Student: How can a nanobody grip a site that mixes exposed charges of both signs with nonpolar patches? This one lies on a bacterial SAM-dependent methyltransferase.

The target sequence: MTQTRPSPWDPAAAPAEADRRLHAPAVARNRDAIRDTLRPLLPDSGLVLEIASGSGEHIVHFAQALPALTFRPSDPAREALASIAAWTAQAGATNVLPPLRIDAADPVWPATLPPGETPAAILCINMIHIAPWAATQGLFRGAGALLPAGAQLILYGPFRRPGRPLEPGNAAFDESLRERDPAWGLRDLGEVKALAVAAGFGAPEVIEMPANNLTVVFGKQAGR

The starting nanobody, numbered sequentially rather than by an antibody scheme: QVQLVESGGGLVQSGDSLRLSCTASGRALSDFLLGWYRQAPGKRRELVADIRFFGKKNYADSVKGRFTISRDNTKDTVYLQMNSLKPEDTAVYYCNALDIFTSESYWGKGTQVTVSS

The two are predicted to dock like this:
Amino acid sequence: MTQTRPSPWDPAAAPAEADRRLHAPAVARNRDAIRDTLRPLLPDSGLVLEIASGSGEHIVHFAQALPALTFRPSDPAREALASIAAWTAQAGATNVLPPLRIDAADPVWPATLPPGETPAAILCINMIHIAPWAATQGLFRGAGALLPAGAQLILYGPFRRPGRPLEPGNAAFDESLRERDPAWGLRDLGEVKALAVAAGFGAPEVIEMPANNLTVVFGKQAGR
Amino acid sequence: QVQLVESGGGLVQSGDSLRLSCTASGRALSDFLLGWYRQAPGKRRELVADIRFFGKKNYADSVKGRFTISRDNTKDTVYLQMNSLKPEDTAVYYCNALDIFTSESYWGKGTQVTVSS
């Protein structure tokens, strides 16, 4: 009888397991500013769903700073889900739930949430300019279906604003995004507002952030 | 604050291989989405290959199966292995680095690849 046969999942028989944490060093540069902006916006308690959590470094940072909230990360990529779980475990973040596999462009993505799980807020950092427009459409449609009146959808990233010239750095970045993928690019807040209104949200609150980024807050309106 | 320098271009014959390198200084390449572009005379610059979030690789249809993009973060270098070269691959090749978190884009000065029939 042999118990030493190698397998991918037996640490004694295999090389040291590769670290599944993905590292986005830019997170260290903006996570504190985003955290400080979110603190007065988020409710005192409840569930925060994050769409497109990426590596998981943002949501773990927020969860550590806001222990009265519960966080549900999500991403469409399997590699992101593994990274989120690894970062959560390393941080010992007991208020971060297992990530969900969510593609915001999927018209039925809200059904991915466990029955009875109702977000008190939805957060989306940097997705909408590096994804097809359908992902933004799905984000607002799904957030509108999930969020109760008074709850917020919060976006962060670079945007175009009606009647304002785009900053030179953002203009160069937008050009580079569109050259890399024609479905990518900085989104116009007027067009994003139109999606928000159609999904039952009010006019956004816009908060200036470092590096010409914005935090954009949409409140879910009462059904009238 | 990032400088990108391409190398490895040259004159080759149809069917040959070349390996392009792009080395970054100033910041680590692990901070960026990396890509290779090319511009032939009289044409617009076009994406050849990129490495997207989570290491996902993407290729233009015209180069699929012949070109391979890769990175070595310990050397701050991104590579383009170009096999089975065709005269249509003749262009100046450019390296690009995008920081999607700070909205920054950096370009190299390019390296010429010429494929003779």

Tutor: Covering a charge strips away its water, so it generally needs a polar partner, while nonpolar surface needs a close fit. All structures and binding outcomes here are computed predictions, with nothing measured in an assay.

Student: The binder's Thr102, in CDR3, grazes target Arg29. What is the verdict on p.Thr102Trp: tighter, looser or the same?

Tutor: Tighter, by prediction, so this becomes the parent, the design that further mutations build on. Trp102 lies against target Arg29, Pro210 and Ala211, and the neighboring Phe101 gains contacts too. The larger side chain probably engages surface that threonine hardly reaches.

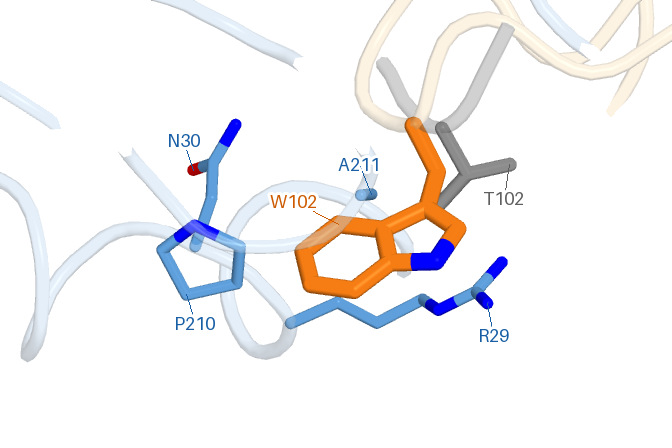
The p.Thr102Trp site, with the old side chain gray, the new one orange, and target Arg29, Asn30, Pro210 and Ala211 blue. These views use one predicted model apiece and draw its polar contacts as dashes; the text counts only contacts that most of the models share.

Student: In CDR3, Phe101 touches target Trp9, Ala24, Ala26, Val27 and His58, with a backbone hydrogen bond to Asn30. The binder's Ser105 hydrogen-bonds to target Ser176. Is binding gained or reduced with p.Phe101Glu + p.Ser105Ala?

Tutor: Gained, in the model, and both carry forward. Glu101 gives up some packing but adds hydrogen bonds to target Asn30 and Asn126, while Ala105 loses serine's bond. Pairing with those amides may repay the losses, though neither mutation is tested alone.

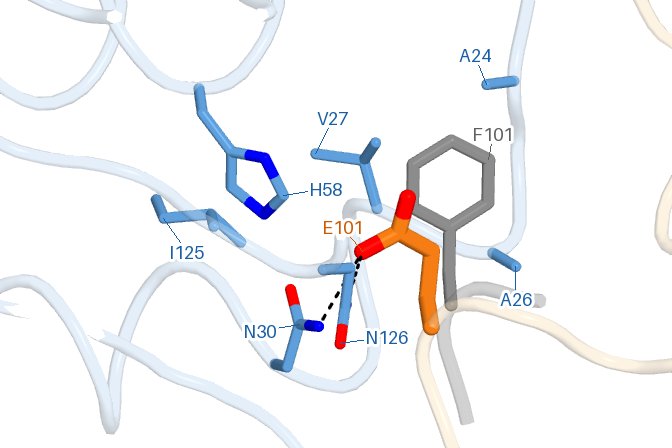
The p.Phe101Glu site, with target Ala26, Val27, Asn30, His58 and Asn126.

Student: Arg27 in CDR1 rests against the like-charged target Arg29. Phe54 in CDR2 covers target Leu22, Ala77, Glu79 and Ala80, and Ile100 in CDR3 meets target Asn126, Ile130 and Phe173. Does binding get worse or better with p.Arg27Lys + p.Phe54Leu + p.Ile100Val?

Tutor: Far worse, the prediction says. Leu54 loses target Ala77 and Glu79, Val100 loses target Phe173, and Lys27 keeps the like charge without the packing. Smaller side chains probably leave gaps, but the blame cannot be divided.

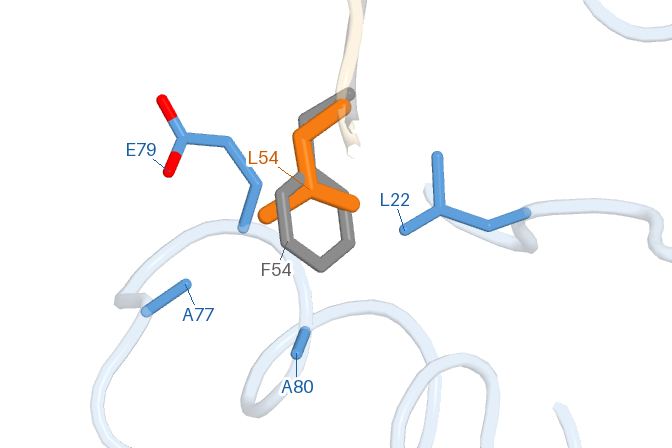
The p.Phe54Leu site, with target Leu22, Ala77, Glu79 and Ala80.

Student: In CDR1, Asp31 touches target Pro25, and Leu34 has a backbone hydrogen bond to target Arg180. Does p.Asp31Thr + p.Leu34Ile weaken the interaction?

Tutor: Yes, it weakens the predicted interaction. Both contacts survive, and Thr31 adds a backbone bond to target Trp9, but Glu101 loses a hydrogen bond to target Asn30. Removing a negative charge near target Arg29 might also matter; the contacts leave the cause unclear.

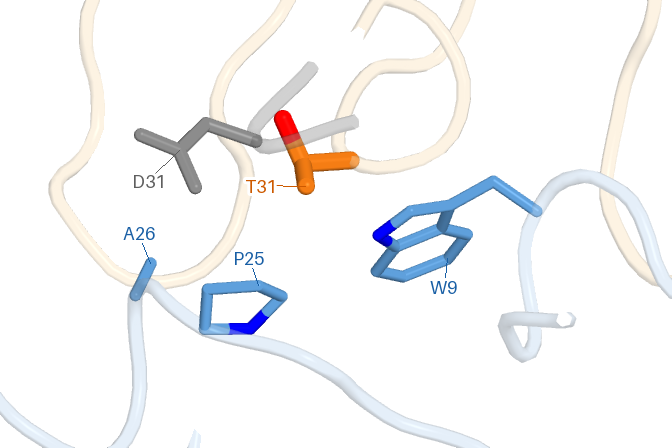
The p.Asp31Thr site, with target Trp9, Pro25 and Ala26.

Student: Asp50 in CDR2 forms a salt bridge with target Arg180. Is p.Asp50Thr tighter, looser or the same?

Tutor: Much looser, as modelled. Thr50 still touches that arginine but cannot balance its charge, and the binder's Arg52 loses its bonds to target Arg180 and Asp181. The carboxylate seems to hold this polar cluster together.

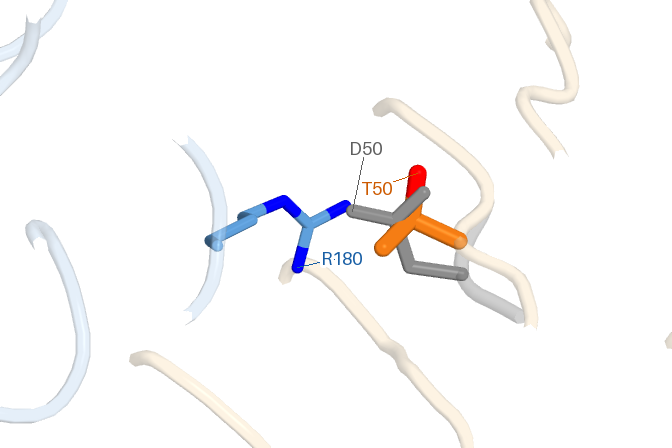
The p.Asp50Thr site, with target Arg180.

Student: Ser30 in CDR1 skims target Pro25. In CDR3, Asp99 pairs with target Arg29, and Trp102 contacts target Arg29, Asn30, Pro210 and Ala211. Is binding gained or reduced with p.Ser30Ile + p.Asp99Gln + p.Trp102Asp?

Tutor: Predicted binding is gained, making this the parent. Ile30 settles against target Pro25, Gln99 meets target Ala26, and Asp102 takes over the salt bridge to target Arg29. A relocated charge pair plus nonpolar cover for the proline may outweigh the lost ring, but the credit belongs to the set.

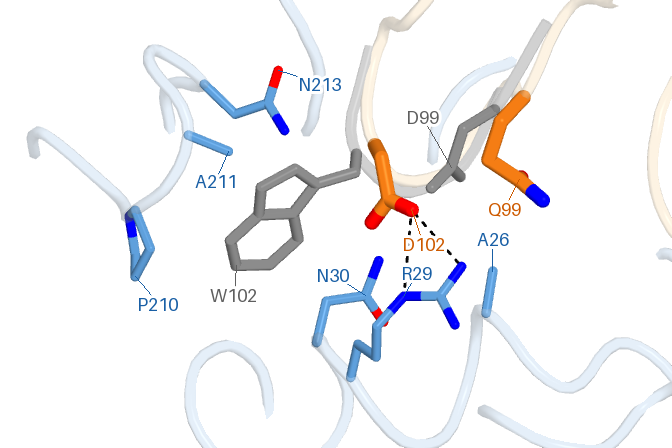
The p.Trp102Asp + p.Asp99Gln sites, with target Ala26, Arg29, Asn30, Pro210 and Ala211.

Student: The binder's Phe54 still covers target Leu22, Ala77, Glu79 and Ala80. Is binding worse or better with p.Phe54Tyr?

Tutor: Most likely neither, by prediction, so the parent stays. Tyrosine meets the same residues, suggesting that the ring does the work and the hydroxyl adds little.

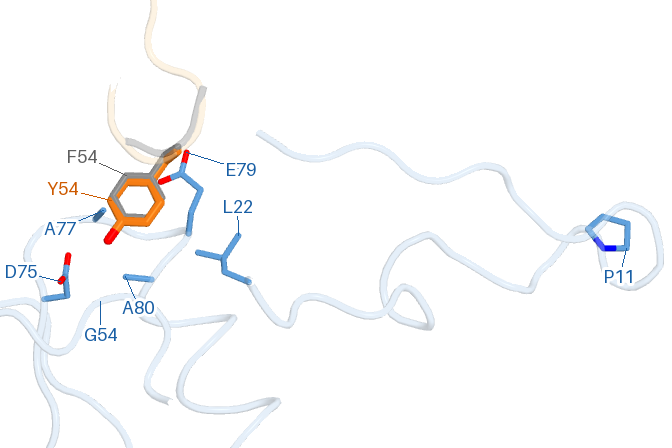
The p.Phe54Tyr site, with target Leu22, Asp75, Ala77, Glu79 and Ala80.

Student: Asn96 in CDR3 hydrogen-bonds to target Ser176 and Arg180. Does p.Asn96Ile weaken the interaction?

Tutor: Yes, computed binding falls sharply. Isoleucine cannot make those bonds, and the binder's Leu33 and Leu34 also lose their backbone bonds to target Arg180. A branched hydrocarbon probably disturbs the arginine's polar surroundings.

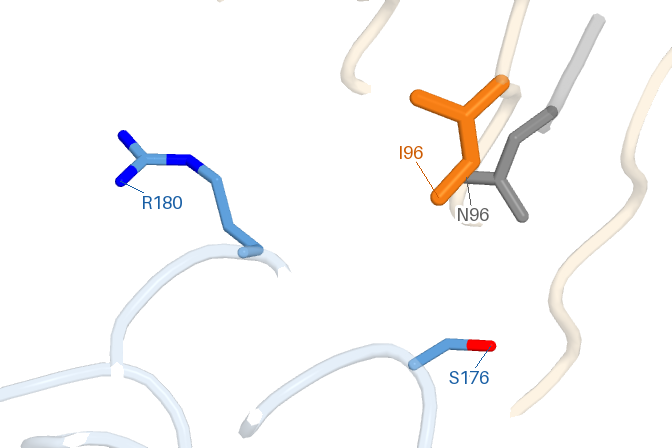
The p.Asn96Ile site, with target Ser176 and Arg180.

Student: The binder's Arg27 leans on target Arg29, and Leu98 in CDR3 on target Phe173 and Arg180. What is the verdict on p.Arg27Tyr + p.Leu98Tyr?

Tutor: Far looser, by prediction. The complex cannot be placed reliably, so there are no new contacts to interpret. Tyr98 might crowd its neighbors, but that is conjecture, and either mutation could be responsible.

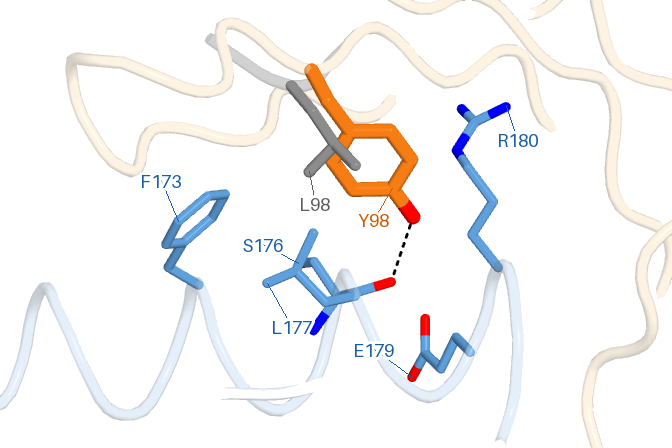
The p.Leu98Tyr site, with target Phe173, Ser176, Leu177 and Arg180.

Student: In CDR1, Leu33 touches target Trp184 and has a backbone bond to target Arg180, which the binder's Gly35 just brushes. Ala105 in CDR3 meets target Phe173. Is binding gained or reduced with p.Leu33Met + p.Gly35Glu + p.Ala105Thr?

Tutor: Reduced, in the model. Glu35 gains a salt bridge to target Arg180, and Thr105 a hydrogen bond to target Ser176. However, binder positions 33, 34 and 52 lose their hydrogen bonds with that arginine. The added charge pair may come at the expense of the existing network.

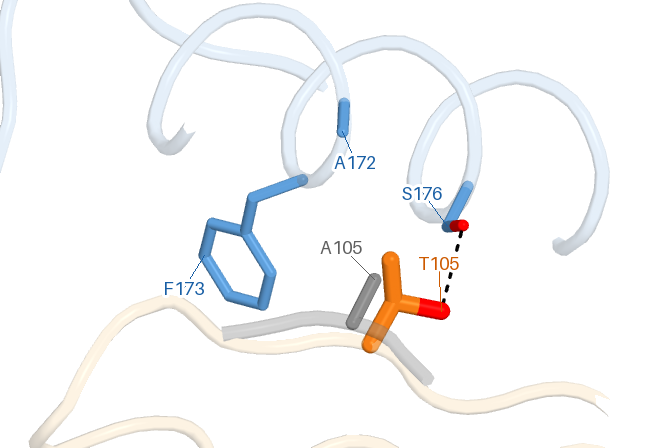
The p.Ala105Thr site, with target Ala172, Phe173 and Ser176.

Student: Phe32 in CDR1 has no lasting contact with the target. Does binding get worse or better with p.Phe32Met?

Tutor: Neither is expected, and the parent stays. Methionine also makes no stable contact, which probably explains the indifference.

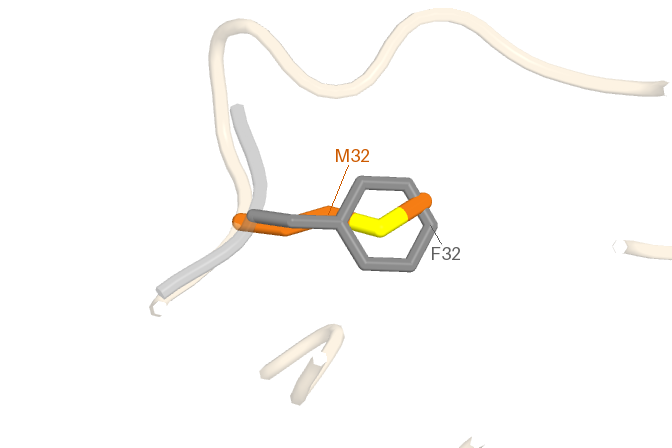
The p.Phe32Met site, with no target residue near enough to draw.

Student: Arg52 in CDR2 pairs with target Asp181, touches target Trp184 and bonds to the backbone of target Arg180. The binder's Phe54 covers the patch around target Leu22, and its Leu98 meets target Phe173 and Arg180. Does p.Arg52Gly + p.Phe54Tyr + p.Leu98Ile weaken the interaction?

Tutor: No, the predicted interaction is essentially unaffected, and the parent is kept. Gly52 loses nearly all those contacts and Tyr54 loses target Ala80, while Ile98 lies against target Phe173, Ser176 and Leu177. Either Arg52 contributes less than its contacts suggest, or the other mutations compensate.

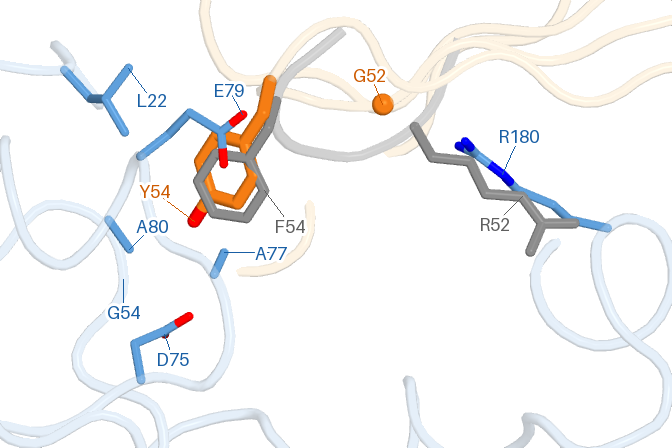
The p.Phe54Tyr + p.Arg52Gly sites, with target Leu22, Ala77, Glu79, Ala80 and Arg180.

Student: The binder's Ile30 touches target Pro25. Ser103 in CDR3 contacts target Pro158 and Phe173 and hydrogen-bonds to target Asn213. Is p.Ile30Glu + p.Ser103Ala tighter, looser or the same?

Tutor: About the same, as computed, so neither is kept. Glu30 still reaches the proline and adds a backbone bond to target Ser7. Ala103 retains the packing without the hydrogen bond, so fit may matter more there than the hydroxyl.

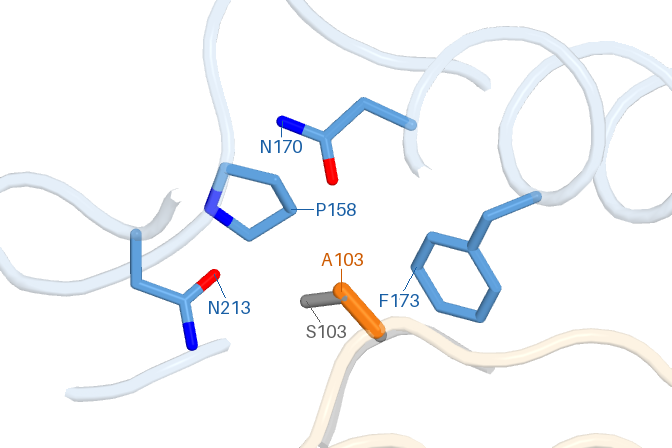
The p.Ser103Ala site, with target Pro158, Asn170, Phe173 and Asn213.

Student: In CDR3, Asp102 pairs with target Arg29, while Glu104 grazes target Phe173 and Ala105 rests on it. Is binding gained or reduced with p.Asp102Glu + p.Glu104Arg + p.Ala105Ser?

Tutor: Neither; predicted binding is about level, and the parent stands. Glu102 preserves the salt bridge, Arg104 remains peripheral, and Ser105 trades packing for a hydrogen bond to target Ser176. Either acid appears to serve at position 102.

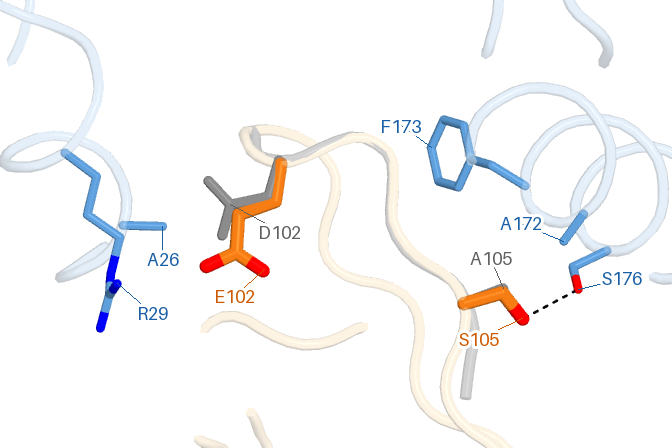
The p.Ala105Ser + p.Asp102Glu sites, with target Ala26, Arg29, Phe173 and Ser176.

Student: In CDR2, Phe53 touches target Ile130, and Phe54 the patch around target Leu22. The binder's Leu98 meets target Phe173 and Arg180. Is binding worse or better with p.Phe53Leu + p.Phe54Tyr + p.Leu98Ile?

Tutor: Most likely neither, the model says, so nothing carries forward. Leu53 loses steady contact, Tyr54 holds the patch, and Ile98 adds target Ser176 and Leu177. The ring at binder position 53 seems dispensable, at least in this combination.

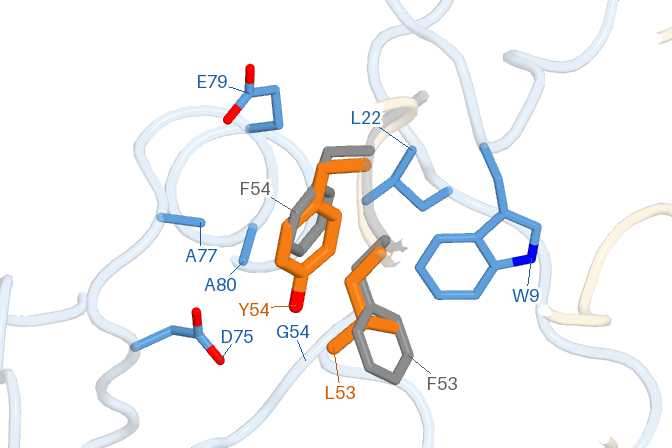
The p.Phe54Tyr + p.Phe53Leu sites, with target Trp9, Leu22, Ala77, Glu79 and Ala80.

Student: Gly35 in CDR1 only brushes target Arg180. Does p.Gly35Trp weaken the interaction?

Tutor: Yes, greatly, by prediction. Trp35 presses against target Ser176 and Arg180, but the binder's Leu33 loses its backbone bond to that arginine, and the positive Arg52 ends up near it. As in the Glu35 trial, a side chain here probably takes room that the network needs.

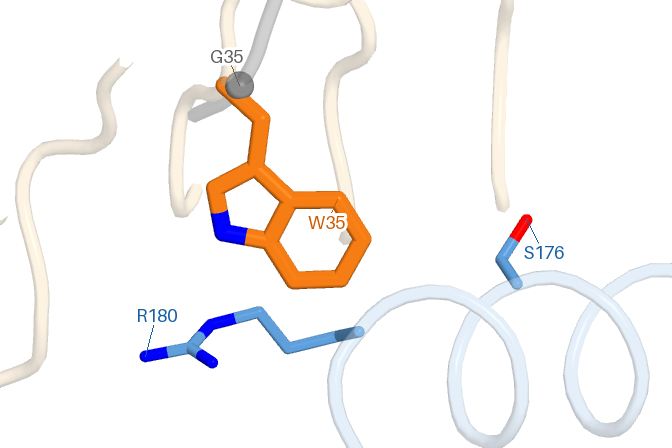
The p.Gly35Trp site, with target Ser176 and Arg180.

Student: Which design comes out best overall?

Tutor: The parent from the sixth trial, which is predicted to bind far better than the start, with a confidently modelled interface. Its net mutations are p.Ser30Ile + p.Asp99Gln + p.Phe101Glu + p.Thr102Asp + p.Ser105Ala.

Its sequence: QVQLVESGGGLVQSGDSLRLSCTASGRALIDFLLGWYRQAPGKRRELVADIRFFGKKNYADSVKGRFTISRDNTKDTVYLQMNSLKPEDTAVYYCNALQIEDSEAYWGKGTQVTVSS

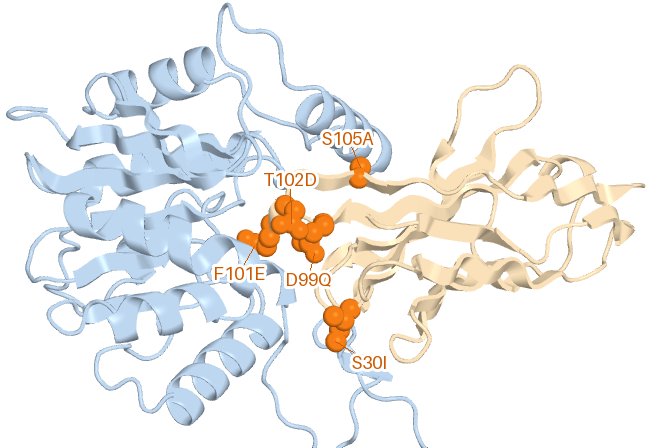
The whole final complex, with the target pale blue, the binder pale orange, and side chains that differ from the start as orange spheres.

Student: What does this target want from a binder?

Tutor: Above all, the predictions favor a polar cradle for target Arg180: an acid at binder position 50, a hydrogen-bonding amide at 96, backbone bonds from 33 and 34, and glycine at 35 to leave room. They also favor an acid at 102 facing target Arg29, and a hydrogen-bond acceptor at 101 facing target Asn30 and Asn126, although both arrive alongside other mutations.

For packing, they favor an aromatic ring at binder position 54, isoleucine at 100, and leucine or isoleucine at 98. Positions 30, 32, 52, 53 and 103 to 105 tolerate some change.

Avoid removing the polar groups at 50 or 96, or adding bulk at 35. Combined trials also warn against shrinking 54 and 100, replacing Arg27, or putting tyrosine at 98. New contacts are not expected to help when they break the backbone bonds to target Arg180.